Researcher: What is the target, and where does the antibody sit?

Modeller: It is a DUF2922 domain-containing protein from Candidatus Avacidaminococcus intestinavium. The antibody Fv covers a strand, a helix and nearby loops. All structures and outcomes here are computed predictions, not binding measurements.

Researcher: The target sequence is: MSKVLELVFKDAKGKTKSFNINDPRDTVTKAEAETAMKSIITANVFNTTNGDLTDISEARVRTTVVEPLA

The starting design is: VH: QVQLLESGGKLVKPGGSLRLSCAASGFTFSNYGMIWIRQAPGKGLEWISYINSDGDNKIYADSLMGRFTISRDNAKNSLYLQMNSLRTEDTAVYYCARDLATGSDPNVPSVGMDHWGQGTLVTVSS VL: DIVMTQSPLSLPVTPGEPASISCRSSQSSVDKKGMHFLEWYLQKPGQSPQLLIYLILLLASGVPDRFSGSGSGTDFTLKISRVEAEDAGVYYCMQANHDSWTFGGGTKVEIK

This is the structural model for those sequences.
Amino acid sequence: MSKVLELVFKDAKGKTKSFNINDPRDTVTKAEAETAMKSIITANVFNTTNGDLTDISEARVRTTVVEPLA
Amino acid sequence: QVQLLESGGKLVKPGGSLRLSCAASGFTFSNYGMIWIRQAPGKGLEWISYINSDGDNKIYADSLMGRFTISRDNAKNSLYLQMNSLRTEDTAVYYCARDLATGSDPNVPSVGMDHWGQGTLVTVSS
Amino acid sequence: DIVMTQSPLSLPVTPGEPASISCRSSQSSVDKKGMHFLEWYLQKPGQSPQLLIYLILLLASGVPDRFSGSGSGTDFTLKISRVEAEDAGVYYCMQANHDSWTFGGGTKVEIK
Repeated sequence: MSKVLELVFKDAKGKTKSFNINDPRDTVTKAEAETAMKSIITANVFNTTNGDLTDISEARVRTTVVEPLA
Repeated sequence: QVQLLESGGKLVKPGGSLRLSCAASGFTFSNYGMIWIRQAPGKGLEWISYINSDGDNKIYADSLMGRFTISRDNAKNSLYLQMNSLRTEDTAVYYCARDLATGSDPNVPSVGMDHWGQGTLVTVSS
Repeated sequence: DIVMTQSPLSLPVTPGEPASISCRSSQSSVDKKGMHFLEWYLQKPGQSPQLLIYLILLLASGVPDRFSGSGSGTDFTLKISRVEAEDAGVYYCMQANHDSWTFGGGTKVEIK
């Protein structure tokens, strides 16, 4: 089982950009993730092809399970 | 279980060269950026170098003045640090660590070093 | 280049009491090109460092809830709500962006 925390932002042209973080703790909350994302936006002079990140789109955890066949 | 094991640390004379290795196991090595960090005896931590998962983006601390080269071999699950023109101030324990962020996008900064090796001691002395 | 200044340099603490460690950067994250990520590490005696906090406030996997991070701009804080004996060691903050990584000088936490 693997988990990836996906922090999905919008840039100035409305396109999405995702930052993906391995192995988040099980108890990470939406509020914590969004607080971190707001700090990134506030501090961010990060350039995408569409300009700076301007807004939060989504914070989510993707879980992948791979079962070997018997 | 994620494991990182540094090797190659030894006593060398000033001006010498040394290659450090870091063997990775328990994770898909080719998905992760990797970092070298050092700690002089009794001192704090100093970041040295970063290499992304594909090996095509490499970043070095300015203090190295081009003397060190980071590399990786994803087929062997191994990270390397080639150190040339060694000086006494390079005496330290050298750690490898993996980056918590996924992917190889050069515009995504390192997020955190979630697993570290035990370190290997390099001593540069006459 | 960014300098990360930690205070205090040494922090003796009685078990069960709170602890607070400060980290200040010489540059505001809004003043420097690129994103700034702020992390906290603990190095217990005789061990390799371990990640406690990334992205200012997110706890790493396996880290107890008594740890918390906060801050913005140039000023960041690590708090331990109730210090335990196993929390002894040297705490480091680190800023990271796409072209620069800098550790603070460290804060030694000692259990009285």

Numbering runs sequentially along each chain, and residues without a chain label are the target's.

The first candidate is light-chain Tyr54→His/Leu58→Pro. The framework tyrosine rests on Ile21, the CDR-L2 leucine on Glu32 and Ala36. Is the predicted binder better or worse?

Modeller: Worse, with no reliable pose to read contacts from. Proline may distort the loop, and histidine may cover Ile21 poorly.

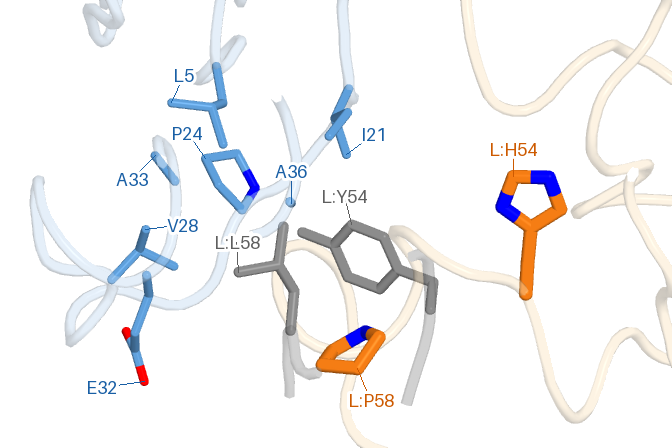
Light-chain Tyr54→His/Leu58→Pro near Ile21, Glu32 and Ala36, with old side chains gray, new ones orange and target residues blue. Each close-up shows one of several predicted models, with close polar atoms joined by dashes; the discussion ignores those that don't recur across predictions.

Researcher: In CDR-H3, heavy-chain Pro106→Met/Asn107→Asp replaces a proline without steady contact and an asparagine grazing Phe46. What is the predicted consequence?

Modeller: Improvement, so both carry forward. The pose shifts, and methionine reaches Phe19 and Leu53, while aspartate has no stable partner. The added hydrophobic packing plausibly outweighs a lost salt bridge between heavy-chain Arg98 and Asp23.

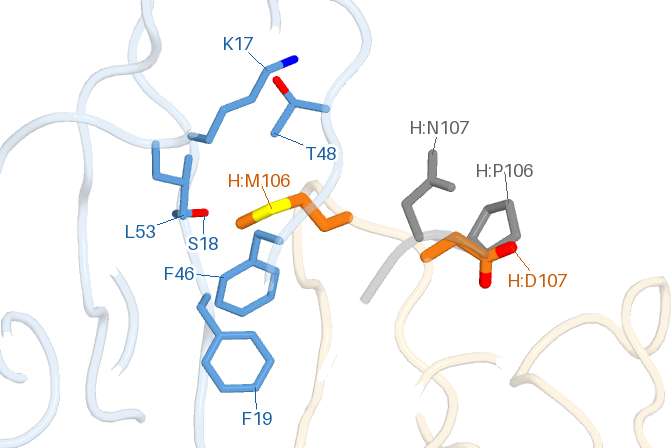
Heavy-chain Pro106→Met/Asn107→Asp near Phe19, Phe46 and Leu53, with the old binder laid onto the new pose.

Researcher: Light-chain His36→Ala/His98→Leu replaces histidines in CDR-L1 and CDR-L3, neither in steady contact. Is the prediction beneficial, detrimental or neutral?

Modeller: Strongly beneficial, and both are kept. Alanine only brushes Ala43 and leucine makes no lasting contact, so the contacts don't explain the gain.

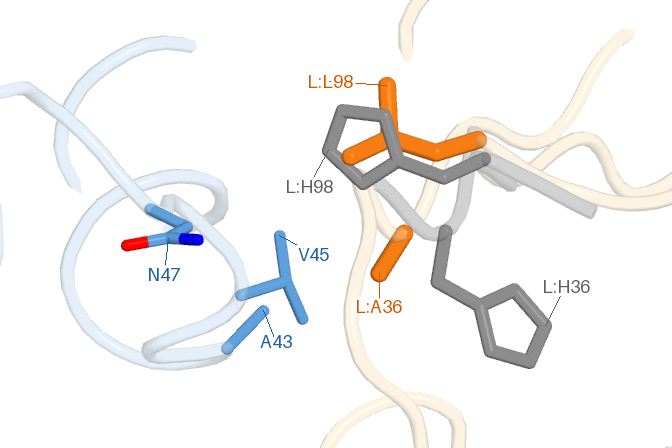
Light-chain His36→Ala/His98→Leu, with Ala43, Val45 and Asn47.

Researcher: Take heavy-chain Gly103→Leu with light-chain Ala36→Ser. The glycine's backbone hydrogen-bonds to Asn20, and the alanine brushes Ala43. Does the modelled hold differ?

Modeller: Yes, it weakens greatly. Leucine keeps the bond, while serine has no steady contact. The loop may need glycine's flexibility, or the hydroxyl may fit poorly.

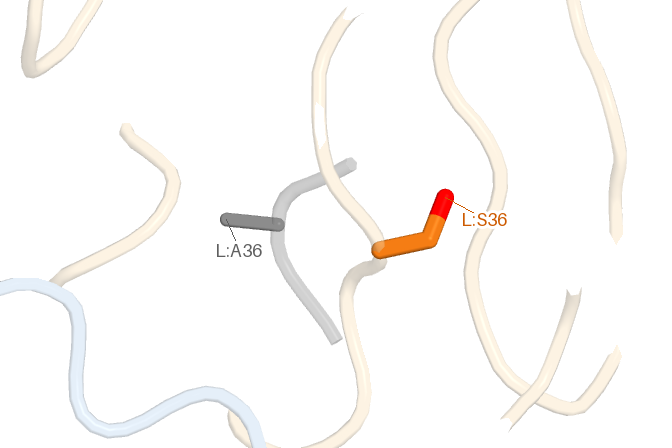
Light-chain Ala36→Ser, with the old binder laid onto the new pose and no target residue close enough to draw.

Researcher: In light-chain Gly34→Met/Tyr54→Asp, the CDR-L1 glycine skims Val45 and Phe46, and the tyrosine covers Ile21. Should we expect a better or worse binder?

Modeller: A far worse one. Methionine only grazes Ala43 and Val45, aspartate hardly reaches Ile21, and light-chain Val63 loses its backbone hydrogen bond to Arg25. A short, charged group probably substitutes badly for a ring against isoleucine.

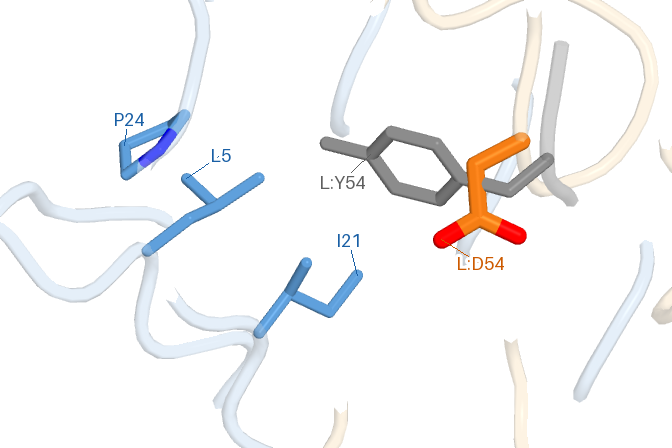
Light-chain Tyr54→Asp near Leu5, Ile21 and Pro24.

Researcher: Consider heavy-chain Asp105→Arg with light-chain Leu57→Phe/Ser61→Val. The aspartate lies against Lys17 and hydrogen-bonds to Ser18, the leucine meets Thr35 and Ala36, and the serine skims Asp23 and Arg25. What verdict describes the prediction?

Modeller: Decline. Arginine loses the aspartate's contacts, phenylalanine keeps the leucine's, and valine leans on Arg25. A positive charge beside Lys17 is the likeliest problem, though it isn't isolated.

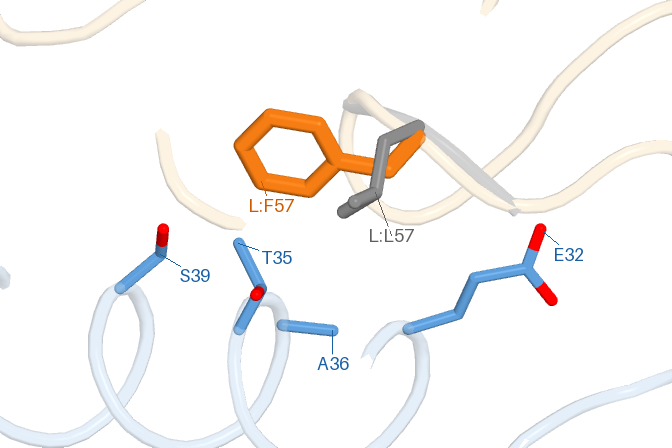
Light-chain Leu57→Phe near Thr35 and Ala36.

Researcher: In heavy-chain Leu100→Met/Met106→Leu, the leucine touches Ile21 and pairs backbones with Asn22, while the methionine contacts Phe9, Lys17, Phe19, Phe46 and Leu53. Which label fits the prediction?

Modeller: Neutral, so neither is kept. The new methionine retains Ile21 and the backbone pairing, and the new leucine meets Lys17, Ser18, Phe46 and Leu53. Similar hydrophobic side chains seem acceptable here.

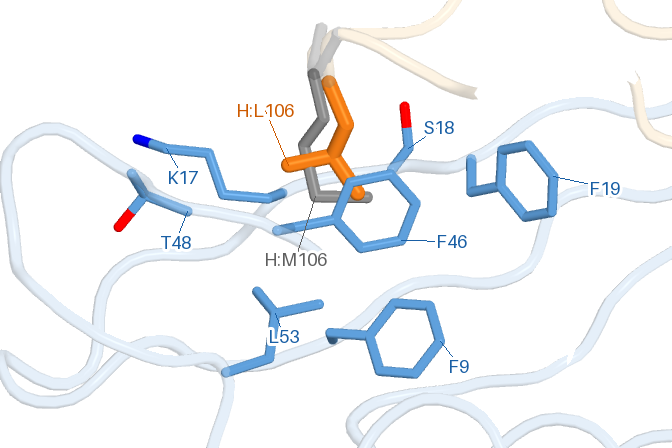
Heavy-chain Met106→Leu among Phe9, Lys17, Phe19, Phe46 and Leu53.

Researcher: Light-chain Val30→Leu/Phe37→Ile alters CDR-L1, where the valine has no steady contact and the phenylalanine sits against Phe19 and Ile40. Is the predicted hold any different?

Modeller: Yes, it loosens. Leucine stays unengaged, and isoleucine contacts Phe46 instead of the ring's partners. Losing aromatic packing against Phe19 may be the cost.

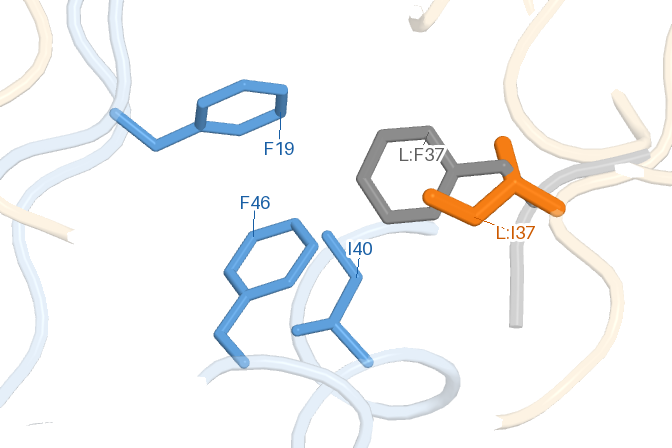
Light-chain Phe37→Ile near Phe19, Ile40 and Phe46.

Researcher: Heavy-chain Thr102→Ile comes with light-chain Leu58→Phe. The threonine pairs backbones with Asn20 and touches Asn22; the leucine meets Glu32 and Ala36. Is the modelled binder better or worse?

Modeller: Worse, although isoleucine adds Val4 and phenylalanine adds Val28. Light-chain Leu55 loses Phe19 and Ala36, and light-chain Leu57 trades Ala36 for Glu32, suggesting that the bulky ring unsettles its neighbours.

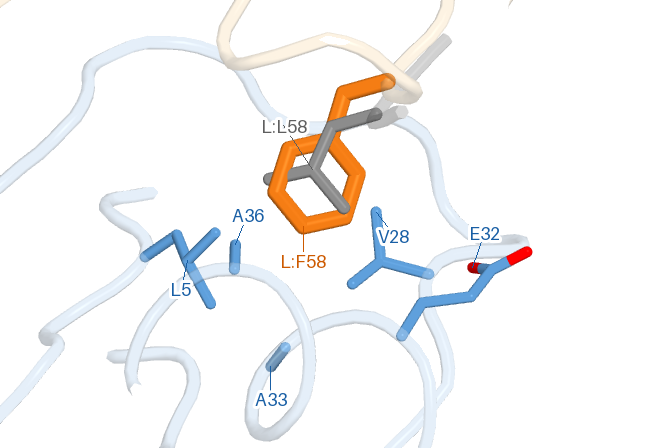
Light-chain Leu58→Phe near Val28, Glu32 and Ala36.

Researcher: In heavy-chain Leu100→Ile/Ala101→Asn/Val108→Ile, the leucine engages Ile21 and Asn22, the alanine grazes Phe19, Asn20 and Asn22, and the valine rests on Phe19. What is the computed consequence?

Modeller: Improvement, and all three join the best design so far. Heavy-chain Ile100 packs against Ile21 and Asn22 with its backbone pairing intact, and heavy-chain Ile108 keeps Phe19. The new asparagine and heavy-chain Gly103 both hydrogen-bond to Asn20's backbone, so together the changes may fasten the loop more closely to the strand.

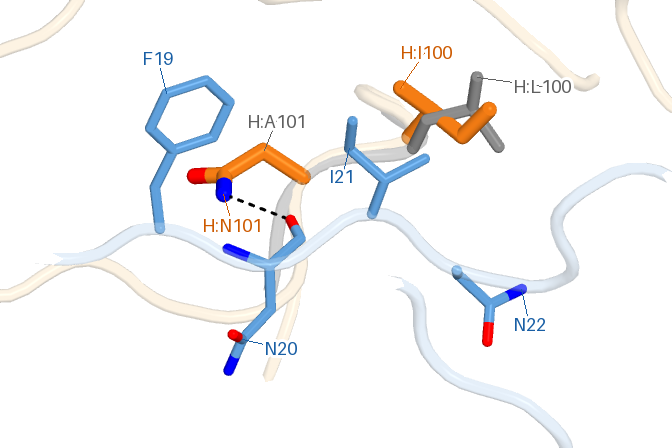
Heavy-chain Leu100→Ile/Ala101→Asn along Phe19, Asn20, Ile21 and Asn22.

Researcher: Heavy-chain Ile108→Leu with light-chain Ser61→Ala replaces that isoleucine on Phe19 and a serine skimming Asp23, Pro24 and Arg25. How would you label the prediction?

Modeller: Detrimental. Leucine touches Phe19 and Phe46, and alanine remains peripheral, but those two hydrogen bonds to Asn20 give way to others. The different branching may nudge the loop out of place.

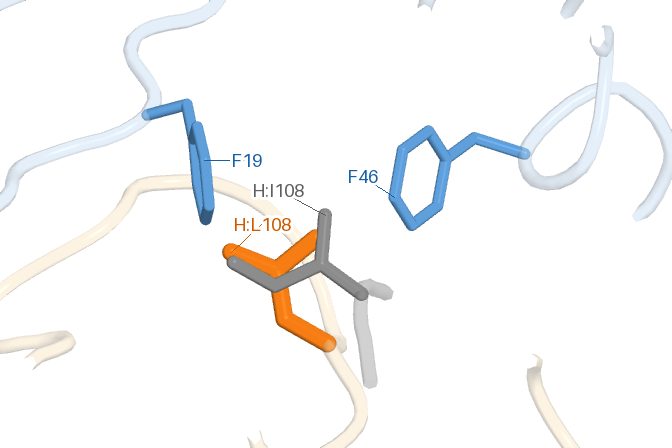
Heavy-chain Ile108→Leu beside Phe19 and Phe46.

Researcher: Another candidate joins heavy-chain Asp105→His to light-chain Leu57→Gln/Leu58→Ile. The aspartate engages Lys17 and Ser18, and the leucines together cover Glu32, Thr35 and Ala36. Does the computed hold change?

Modeller: Yes, it drops sharply. Histidine bonds to Ser18 but loses Lys17. Glutamine bonds to Glu32's backbone and touches Thr35, while isoleucine meets only Glu32. Losing both the charge match to Lys17 and hydrophobic cover on Ala36 could explain it.

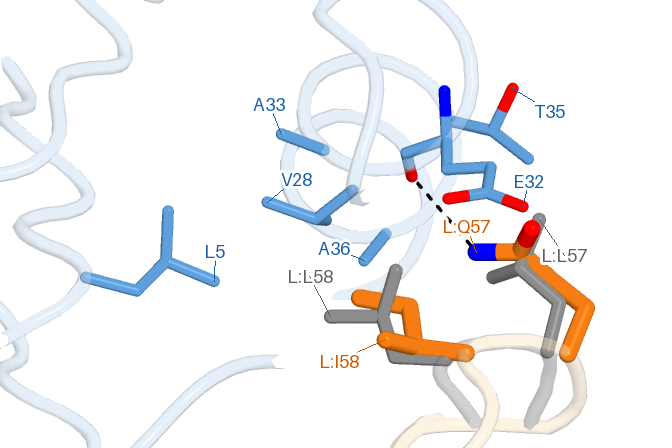
Light-chain Leu57→Gln/Leu58→Ile near Glu32, Thr35 and Ala36.

Researcher: Heavy-chain Thr102→Ile now accompanies light-chain Leu59→Met/Ser61→Ile. The threonine contacts Asn20 and Asn22, the leucine rests on Arg25, and the serine skims that same loop. Is a better or worse binder predicted?

Modeller: Neither; it stays comparable and isn't kept. The heavy-chain isoleucine again adds Val4, and the light-chain replacements keep their predecessors' contacts. This hints that light-chain Leu58→Phe caused the earlier decline, though the backgrounds differ.

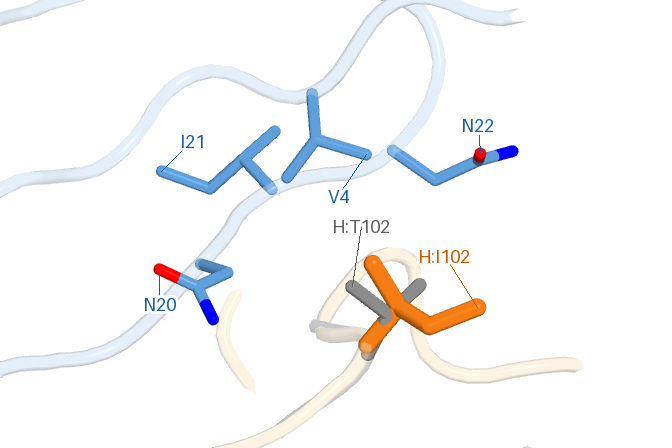
Heavy-chain Thr102→Ile near Val4, Asn20 and Asn22.

Researcher: For heavy-chain Tyr32→Phe/Ile100→Gln with light-chain Asp31→Glu, the CDR-H1 tyrosine grazes Asn22, the isoleucine engages Ile21 and Asn22, and the aspartate has no steady partner. What effect is predicted?

Modeller: None, so the best design so far stands. Phenylalanine settles against Asn22, glutamate stays unengaged, and glutamine keeps Ile21 and the Asn22 backbone pairing. That pairing may matter more than side-chain identity.

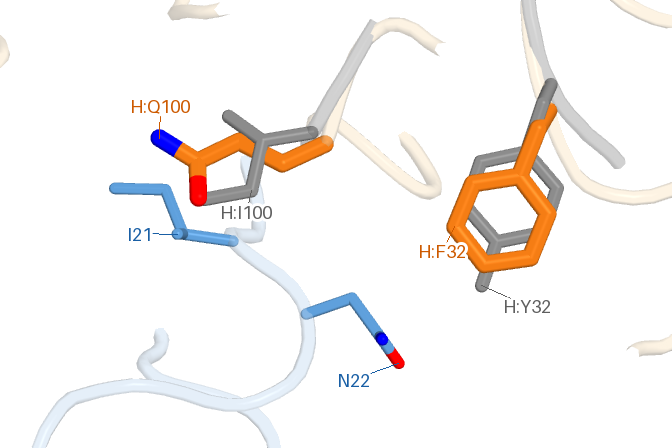
Heavy-chain Tyr32→Phe/Ile100→Gln beside Ile21 and Asn22.

Researcher: Light-chain Phe37→Leu/Leu58→Met replaces the ring on Phe19, Ile40 and Val45 and the leucine on Glu32 and Ala36. Is the expected effect beneficial, detrimental or neutral?

Modeller: Detrimental. Methionine adds Ala33, while the new leucine exchanges Phe19 for Phe46. As with isoleucine there, losing the aromatic contact is a plausible cause, though methionine may contribute.

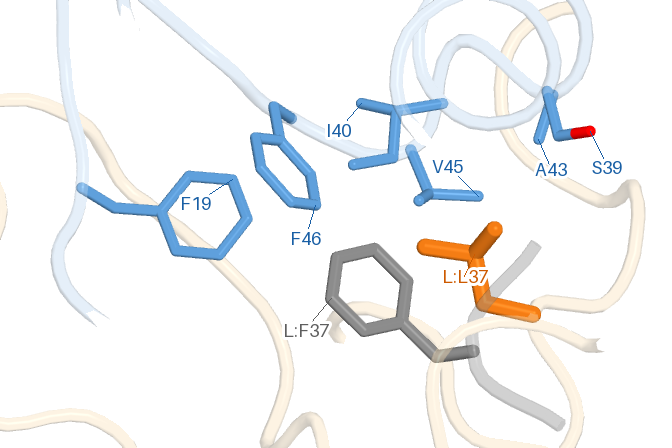
Light-chain Phe37→Leu near Phe19, Ile40, Val45 and Phe46.

Researcher: Which design is best overall?

Modeller: The one carrying heavy-chain Leu100→Ile/Ala101→Asn/Pro106→Met/Asn107→Asp/Val108→Ile and light-chain His36→Ala/His98→Leu. It is predicted to be far better than the start, with a confidently modelled interface.

Its sequence is: VH: QVQLLESGGKLVKPGGSLRLSCAASGFTFSNYGMIWIRQAPGKGLEWISYINSDGDNKIYADSLMGRFTISRDNAKNSLYLQMNSLRTEDTAVYYCARDINTGSDMDIPSVGMDHWGQGTLVTVSS VL: DIVMTQSPLSLPVTPGEPASISCRSSQSSVDKKGMAFLEWYLQKPGQSPQLLIYLILLLASGVPDRFSGSGSGTDFTLKISRVEAEDAGVYYCMQANLDSWTFGGGTKVEIK

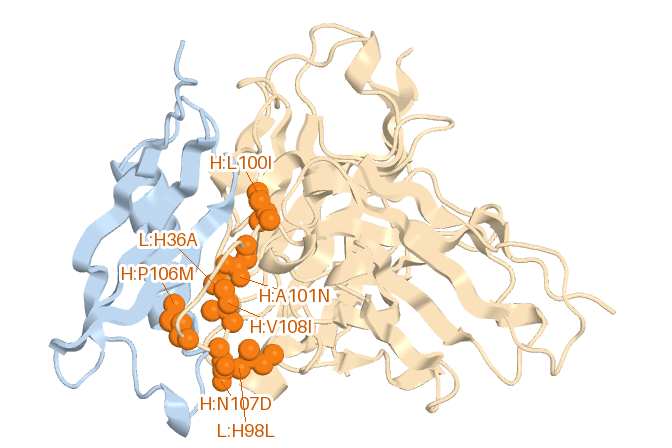
The final complex, with the target pale blue, the binder pale orange and side chains that differ from the start as orange spheres.

Researcher: What does this target want from a binder?

Modeller: The changes come in groups, so single-position preferences are inferences. The predictions favor a CDR-H3 whose backbone pairs with Ser18, Asn20 and Asn22. On the heavy chain, that goes with asparagine at 101, glycine at 103, aspartate at 105 beside Lys17, methionine or leucine at 106 reaching Leu53, and a beta-branched residue at 108 on Phe19. Heavy-chain positions 100 and 102 look more tolerant.

On the light chain, they favor alanine at 36, aromatic rings at 37 and 54 against Phe19 and Ile21 respectively, and leucines at 57 and 58 on the helix. They argue against shrinking those rings, reshaping those leucines or placing a positive charge beside Lys17, even when new contacts appear elsewhere.